Interviewer: The target is a DUF3892 domain-containing protein from unclassified Chloroflexota: MKKNKFDGVLEAVRVDQNDQLLLAKIYEKRGVVWSDHFLVNREDFIQRIKNGNVFVVGTRQYKLGSSFETSDSVQLSLNNEQAYIRLDQENSPSDNLKNLPRF

The starting nanobody, numbered sequentially along its chain, is: QVQLQESGGGLVQPGGSLRLSCIASGRTSSIIYMGWFRQVPGKERTFVSGILSSIDSTYYVNSVKGRFTISRDRAKNTVYLQMNSLKPEDTAVYYCAAILFGAPEKYWGQGTQVTVSS

Co-folded model of the target and the binder:
Amino acid sequence: MKKNKFDGVLEAVRVDQNDQLLLAKIYEKRGVVWSDHFLVNREDFIQRIKNGNVFVVGTRQYKLGSSFETSDSVQLSLNNEQAYIRLDQENSPSDNLKNLPRF
Amino acid sequence: QVQLQESGGGLVQPGGSLRLSCIASGRTSSIIYMGWFRQVPGKERTFVSGILSSIDSTYYVNSVKGRFTISRDRAKNTVYLQMNSLKPEDTAVYYCAAILFGAPEKYWGQGTQVTVSS
């Protein structure tokens, strides 16, 4: 499998009525190993990205060893002193979570 | 691809100052984030400070707030870390990092040693 080059994986989200992120279900690199999934709130997730951690969308593939199948990189859009979570290239004042699984 | 080259490290007394520089070359127009990390032997690299390229929004680990200032010169593709009021705990190898648009990984410089000792 490919060597994991990112710092974290965003697997699923809980969203509000406007499809804006409330909770992120993530995996996080801890040295040479990966955490199991855990939940972080919006503020905590944004702060991890502000601290220079690269997140990608993905799922863990336990049956073939400890690897991830990944897609879009997670980006921040900064508008009016608010940070928004986007999986596209647009700098808009809202989240864009595409078809990322909801829970 | 992008290449990063740090400079400005050295030996300094507690309370002293140093200014680190990181020059980026290559596909610099794709850089969306540049930052500084540091590493003490036997430990992982840890975040020090970062700057989002689009709006120059800056971020710091709590232990350096008020003492360190990150800035950049867009024309020179250079990011600076002004380090004031240095403490022995700031002793580390300092690495510049860049994140490129859409890339799943950080790009790193080779590091510059900062030693704070009397």
């Amino acid at each position: 499998m490919k060597k994991n080059k990112f710092d974290g994986v965003l697997e699923a989200v809980r969203v509000d009525q406007n499809d804006q992120l409330l909770l992120a279900k993530i995996y996080e690199k801890r040295g040479v190993v990966w955490s199991d999934h855990f939940l972080v709130n919006r503020e905590d997730f944004i702060q991890r990205i502000k601290n220079g951690n690269v997140f990608v969308v993905g799922t863990r593939q336990y049956k073939l060893g400890s690897s991830f199948e990944t897609s879009d990189s997670v980006q921040l859009s900064l508008n009016n002193e608010q940070a928004y979570i986007r999986l596209d290239q647009e700098n808009s004042p809202s989240d864009n979570l595409k078809n990322l699984p909801r829970f | 691809q992008v290449q990063l080259q740090e400079s400005g490290g050295g030996l300094v007394q507690p309370g002293g100052s140093l200014r680190l520089s990181c020059i980026a070359s290559g596909r610099t127009s794709s850089i969306i984030y540049m930052g500084w990390f540091r590493q003490v032997p036997g430990k992982e690299r840890t975040f020090v400070s970062g700057i989002l390229s689009s709006i120059d929004s800056t971020y710091y680990v709590n232990s350096v707030k008020g003492r360190f200032t990150i800035s950049r010169d867009r024309a020179k593709n250079t990011v600076y870390l002004q380090m004031n009021s240095l403490k022995p705990e700031d002793t580390a190898v300092y690495y510049c990092a860049a994140i490129l648009f859409g890339a799943p990984e950080k790009y790193w410089g080779q590091g510059t040693q900062v030693t704070v000792s009397s």

Designer: All structures and binding outcomes here are computer predictions rather than measurements.

Interviewer: The first trial gives the binder leucine in place of Tyr33 in CDR1 and glutamate in place of Tyr59 in CDR2. Does it bind better or worse?

Designer: Better, as predicted, so both carry forward. Leu33 still rests against the target's Lys50, though tyrosine's hydrogen bonds to the Lys50 and Gly52 backbone disappear. Glu59 keeps its position's Lys50 contact and adds a hydrogen bond to the target's Gln47. A negative charge beside lysine may help, but neither mutation is tested alone.

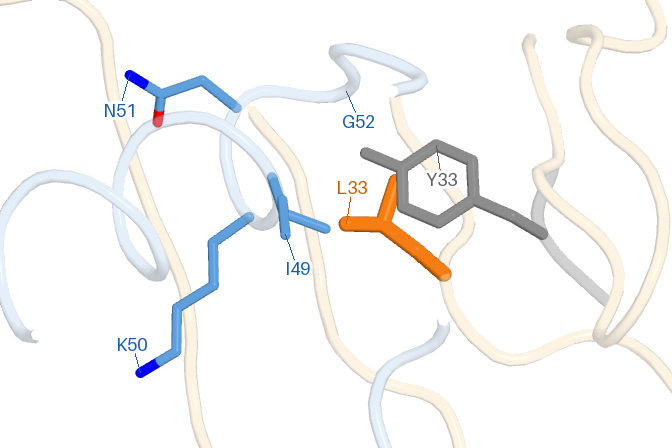
Leucine (orange) in place of Tyr33 (gray), with target residues including Lys50 and Gly52 in blue. In every panel, a dashed line is a polar contact in that particular model; the text goes by what most predictions agree on, which may be fewer bonds.

Interviewer: Would tyrosine in place of Leu33, glutamate in place of Ile55 in CDR2 and phenylalanine in place of Pro104 in CDR3 hurt the grip?

Designer: No, predicted binding improves, making this the incumbent. Tyr33 regains its hydrogen bonds, while Glu55 keeps only Leu78 among isoleucine's target contacts. Where proline merely grazed the target, Phe104 lies against Val56 and Ser73 and forms a backbone hydrogen bond with Phe6. The ring plausibly fills space that proline leaves empty.

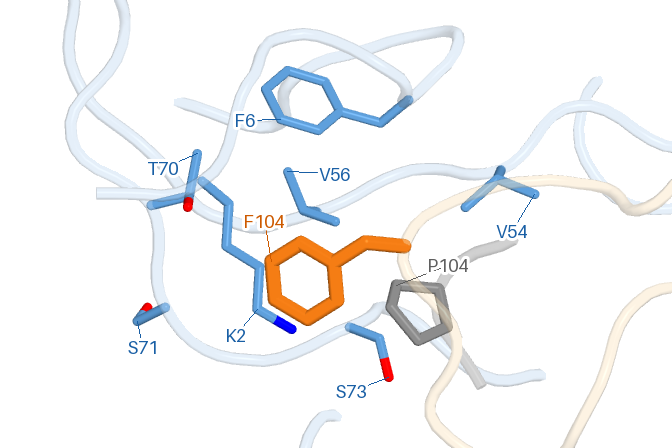
Phenylalanine in place of Pro104, near target Phe6, Val56 and Ser73.

Interviewer: Call alanine in place of Leu52 in CDR2, with proline in place of Glu59, better, worse or a tie.

Designer: Far worse, in the prediction. Alanine scarcely reaches the target's Leu78, which leucine covered. Proline still touches the target's Lys50 but loses the salt bridge to it and the hydrogen bond to Gln47. Either mutation could be responsible.

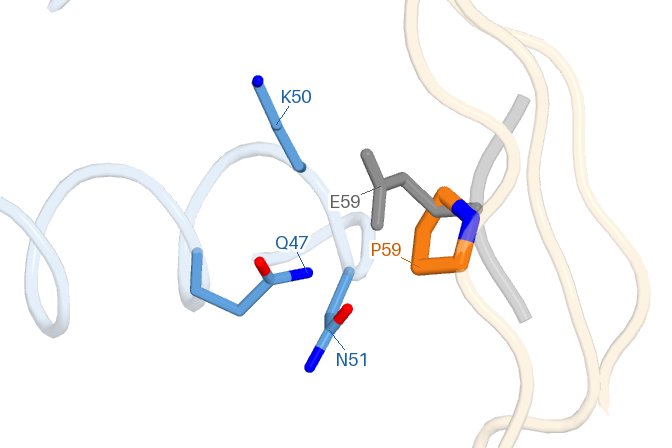
Proline in place of Glu59, near target Gln47 and Lys50.

Interviewer: How does valine in place of Leu52, with alanine in place of Gly102 in CDR3, compare with the incumbent?

Designer: Predicted binding is much worse, with no reliable bound structure to inspect. Valine may be too short for the target's Leu78, or alanine may crowd its Ser73 and Gln75, which glycine only brushes.

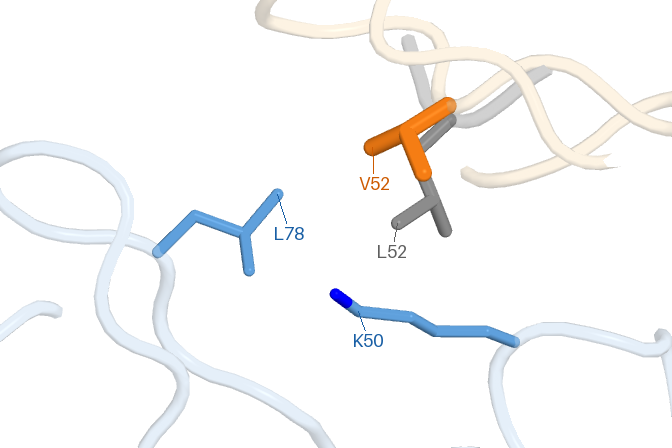
Valine in place of Leu52, overlaid on the earlier pose beside target Lys50 and Leu78.

Interviewer: Would isoleucine in place of Phe101 in CDR3 weaken binding?

Designer: No, it is predicted to strengthen it, and Ile101 joins the incumbent. Both side chains lie against the target's Gln89, so an aromatic ring appears unnecessary. The binder's Phe104 also gains contact with the target's Asp72, perhaps because the loop settles differently.

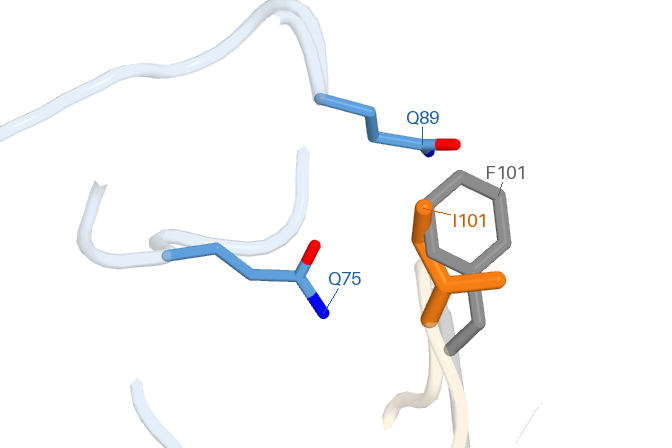
Isoleucine in place of Phe101, near target Gln75 and Gln89.

Interviewer: Better, worse or tie: glycine in place of Glu55, tyrosine in place of Glu59 and proline in place of Phe104?

Designer: Much worse, and the computed complex is uncertain. The mutations remove side chains that meet the target's Leu78, Gln47 and Val56, respectively, so several losses may combine.

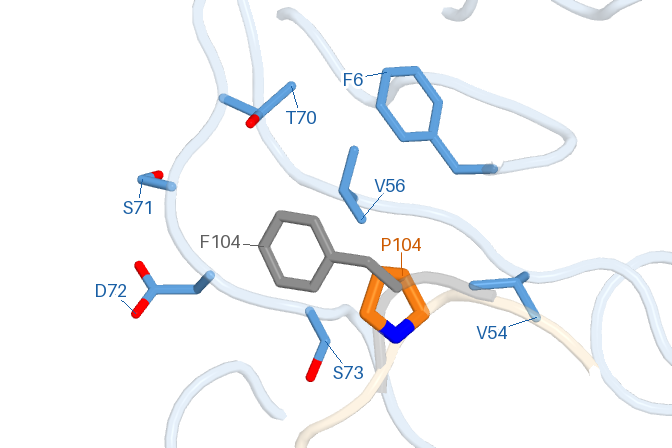
Proline in place of Phe104, overlaid on the earlier pose beside target Phe6, Val56 and Asp72.

Interviewer: Tell me how glutamine in place of Glu55, with tyrosine in place of Ala103 in CDR3, fares.

Designer: Far worse by prediction, without a dependable placement. Glutamine keeps glutamate's size beside the target's Leu78 but drops its charge. Ala103 skims the target's Val54, Ser73 and Gln75, where tyrosine may not fit.

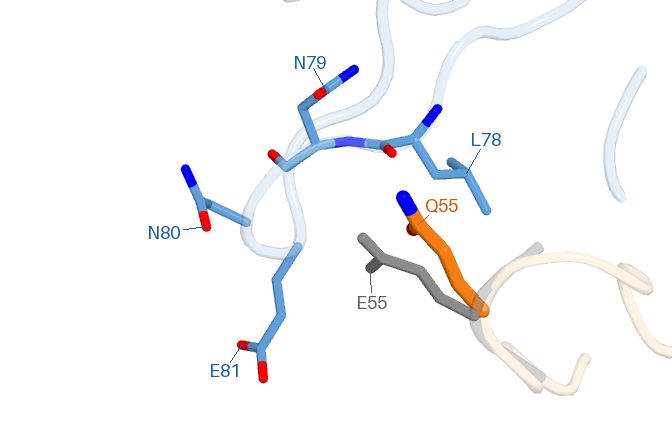
Glutamine in place of Glu55, overlaid on the earlier pose beside target Leu78 through Glu81.

Interviewer: Would lysine in place of Glu55 and isoleucine in place of Phe104 loosen the hold?

Designer: Yes, predicted binding falls sharply, and the new contacts are unclear. Lysine might be repelled by the target's Lys50, although that is a guess. Branched isoleucine may not cover the target's Val56, Asp72 and Ser73 as the flat ring does.

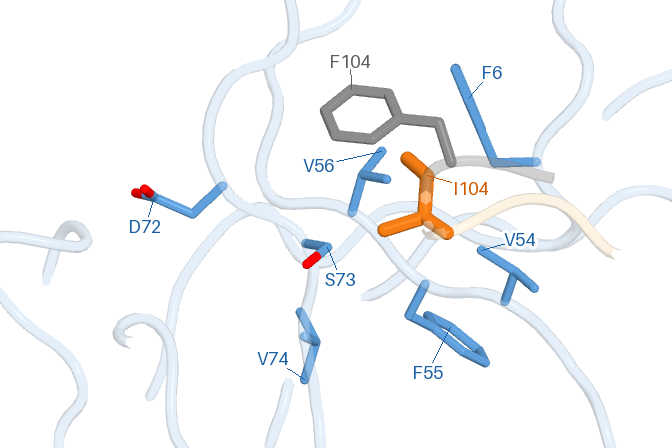
Isoleucine in place of Phe104, overlaid on the earlier pose beside target Val56, Asp72 and Ser73.

Interviewer: How would you tag tyrosine in place of Glu59 with proline in place of Phe104?

Designer: Far worse, with no trustworthy modelled complex, even though Glu55 stays this time. Losing glutamate's bond to the target's Gln47 and the ring's packing may matter. Yet both replacements occur in the starting design, so contacts do not fully explain the collapse.

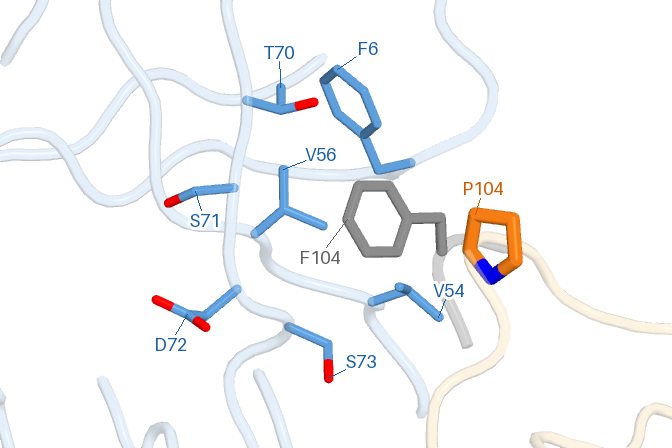
Proline in place of Phe104, overlaid on the earlier pose beside target Phe6, Val56 and Ser73.

Interviewer: Does isoleucine in place of Glu55, with glutamine in place of Lys106 in CDR3, leave binding better or worse?

Designer: Much worse, the prediction says, with the binder's position unresolved. Lys106 forms a salt bridge with the target's Asp7 and a hydrogen bond to its Gly52 backbone. Neutral glutamine cannot replace that charge pairing, though the change beside the target's Leu78 may also contribute.

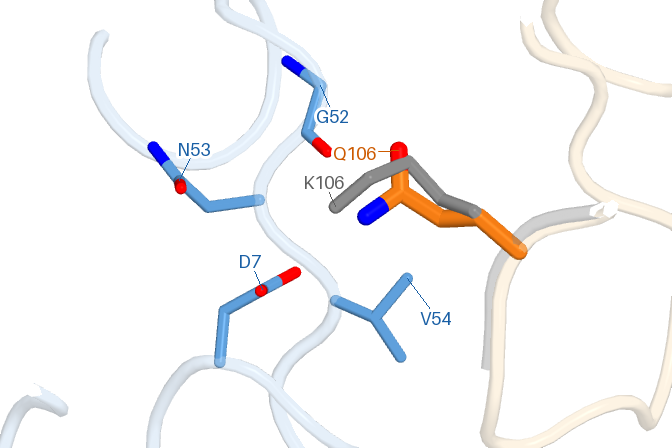
Glutamine in place of Lys106, overlaid on the earlier pose beside target Asp7 and Gly52.

Interviewer: Would glycine in place of Leu52 and leucine in place of Phe104 hurt?

Designer: Yes, expected binding is far weaker, and no convincing arrangement emerges. Glycine has no side chain to lay against the target's Lys50 and Leu78, while leucine offers its Val56 patch less surface than phenylalanine.

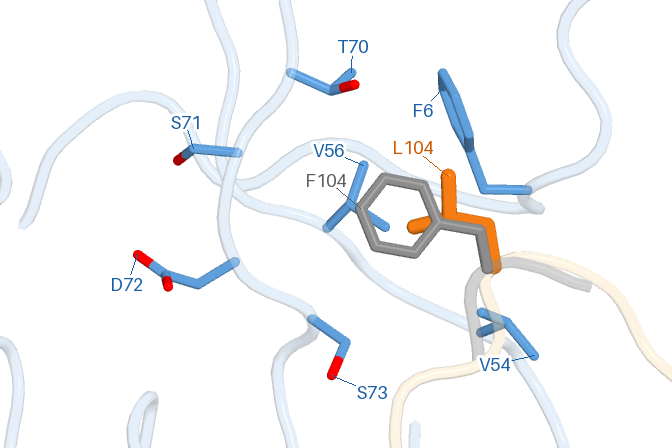
Leucine in place of Phe104, overlaid on the earlier pose beside target Val56, Asp72 and Ser73.

Interviewer: Give a verdict on phenylalanine in place of Ile32 in CDR1 with leucine in place of Gly102.

Designer: Far worse, with an unreliable predicted structure. Both original residues meet the target's Gln75, Ile32 through packing and Gly102 through a backbone hydrogen bond. Larger side chains may prevent that close approach.

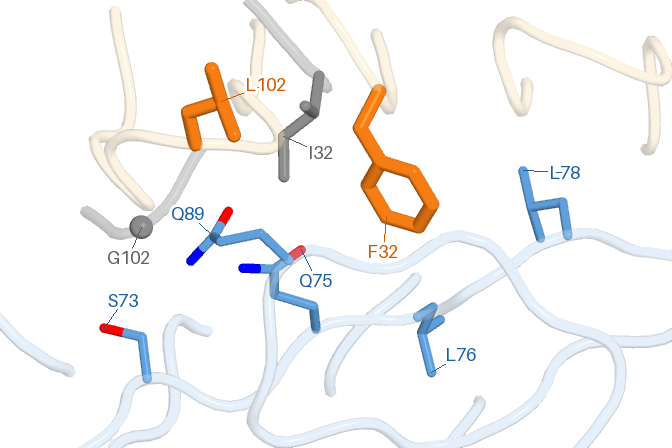
Phenylalanine in place of Ile32 and leucine in place of Gly102, near target Ser73 and Gln75.

Interviewer: Where do phenylalanine in place of Tyr33, aspartate in place of Ser54 in CDR2 and proline in place of Lys106 leave binding?

Designer: Far below the incumbent's, as computed, with no clear docking. Phenylalanine lacks the hydroxyl for bonding to the target's Lys50 and Gly52 backbone, and proline cannot pair with its Asp7. Aspartate also brings charge near the target's hydrophobic Leu78, which serine hardly contacts.

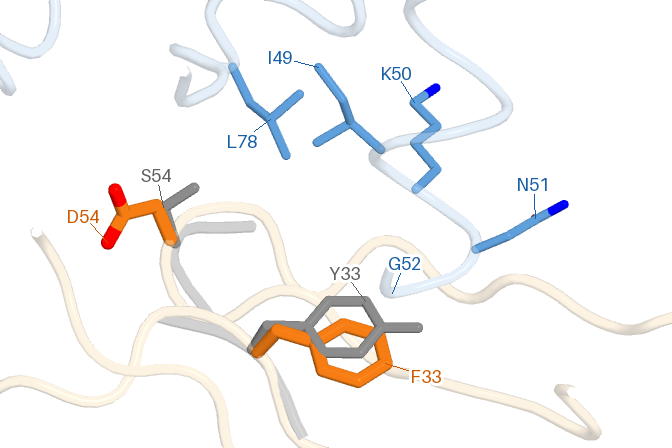
Phenylalanine in place of Tyr33 and aspartate in place of Ser54, overlaid on the earlier pose beside target Lys50, Gly52 and Leu78.

Interviewer: Would valine in place of Phe104, on its own, weaken the grip?

Designer: Yes, predicted binding is weaker. Valine keeps the backbone bond with the target's Phe6 and the contact with Val56 but no longer reaches Asp72 or Ser73. A new backbone bond from the binder's Ala103 to that serine apparently does not compensate, suggesting that the ring's reach matters.

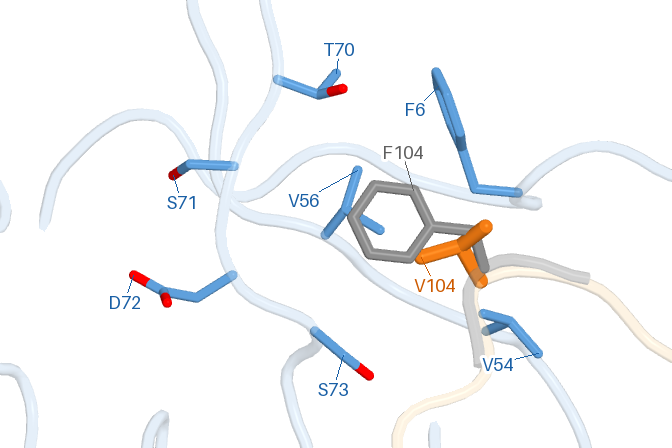
Valine in place of Phe104, near target Phe6, Val56, Asp72 and Ser73.

Interviewer: Better, worse or tie for tryptophan in place of both Leu52 and Glu59, with histidine in place of Ile101?

Designer: Predicted to be far worse. Trp52 adds contact with the target's Ile49 and a bond to its Lys50 backbone, and His101 still meets its Gln89. However, Trp59 loses the Gln47 bond, and the binder's Tyr33 loses its bonds to the target backbone. The bulky rings may displace that tyrosine.

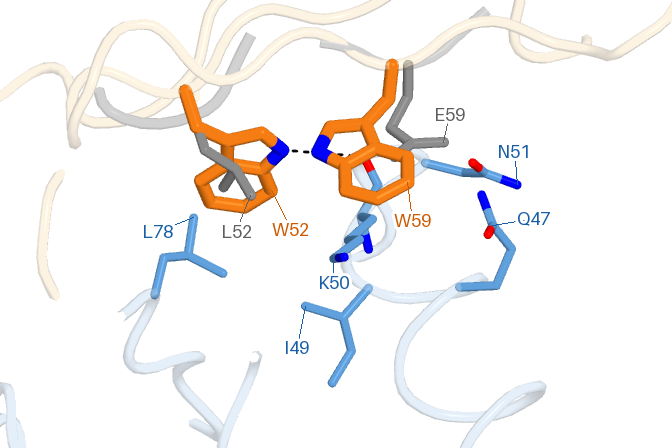
Tryptophan in place of Leu52 and Glu59, near target Gln47, Ile49, Lys50 and Leu78.

Interviewer: Tell me whether histidine in place of Tyr33, with valine in place of Glu59, binds better or worse.

Designer: Better in the prediction, and this becomes the incumbent. Histidine preserves the hydrogen bonds to the target's Lys50 and Gly52 backbone with a smaller ring. Valine stays against Lys50 without bonding to Gln47, so that bond looks dispensable here. The contacts do not explain the gain.

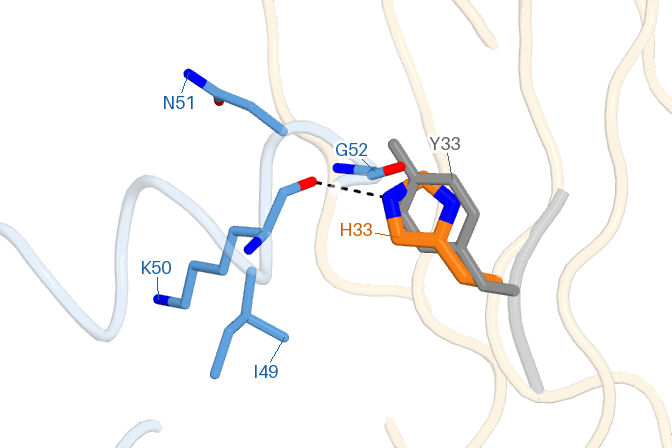
Histidine in place of Tyr33, near target Lys50 and Gly52.

Interviewer: Would serine in place of Ile101 and leucine in place of Ala103 cost binding?

Designer: Yes, a great deal by prediction, leaving the geometry in doubt. Serine offers the target's Gln89 less packing surface, and leucine may overfill alanine's spot near its Gln75.

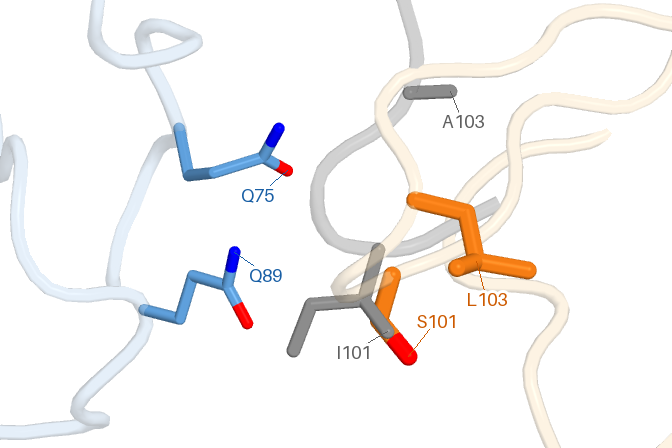
Serine in place of Ile101 and leucine in place of Ala103, overlaid on the earlier pose beside target Gln75 and Gln89.

Interviewer: Tag asparagine in place of Glu55, leucine in place of Val59 and aspartate in place of Glu105 in CDR3.

Designer: Much worse, with no firm predicted complex. In the incumbent, Glu55 bonds to the target's Asn80 and Glu81 backbone, and Glu105 forms a salt bridge with its Lys5. Shorter side chains may not reach, while leucine may sit differently against the target's Lys50.

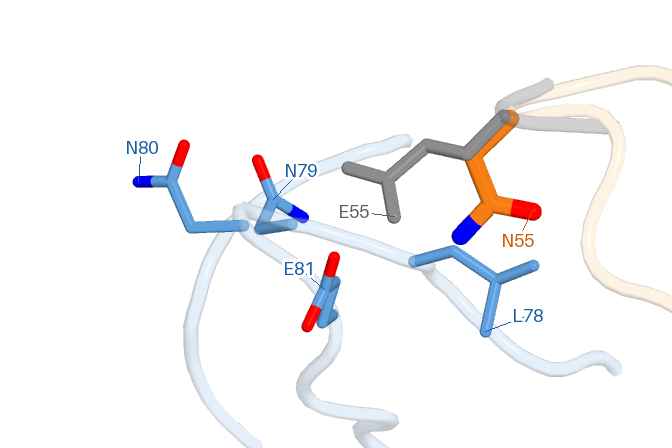
Asparagine in place of Glu55, overlaid on the earlier pose beside target Leu78, Asn80 and Glu81.

Interviewer: Which design comes out best overall?

Designer: The one carrying His33, Glu55, Val59, Ile101 and Phe104, with a confidently modelled interface and far better predicted binding than the start: QVQLQESGGGLVQPGGSLRLSCIASGRTSSIIHMGWFRQVPGKERTFVSGILSSEDSTVYVNSVKGRFTISRDRAKNTVYLQMNSLKPEDTAVYYCAAILIGAFEKYWGQGTQVTVSS

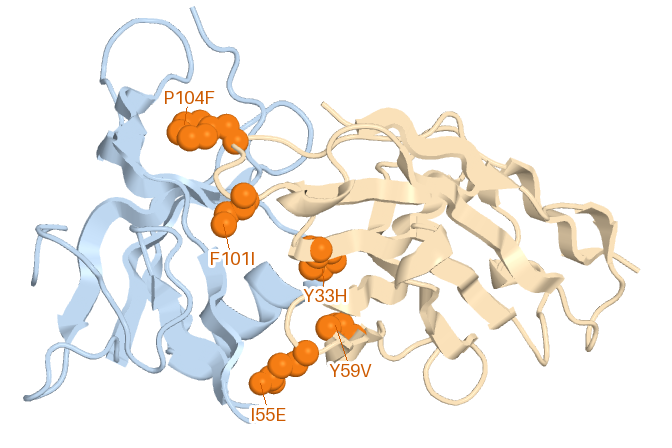
The final complex, with the target pale blue, the binder pale orange and side chains that differ from the start as orange spheres.

Interviewer: What does this target want from a binder?

Designer: The predictions favor phenylalanine at binder position 104, against the target's Val56 and Ser73, and isoleucine at 101, against its Gln89. Single mutations support both.

Combined mutations suggest the rest. Position 33 suits a ring that hydrogen-bonds to the target's Lys50 and Gly52 backbone. The binder's Leu52 and Glu55 cover the target's Leu78, and compact valine suffices at 59. Its Glu105 and Lys106 supply opposite charges for the target's Lys5 and Asp7.

The predictions argue against shrinking 52 or 104, putting tryptophans at 52 and 59, enlarging 102 or 103, and shortening or neutralizing the charged side chains at 55, 105 and 106.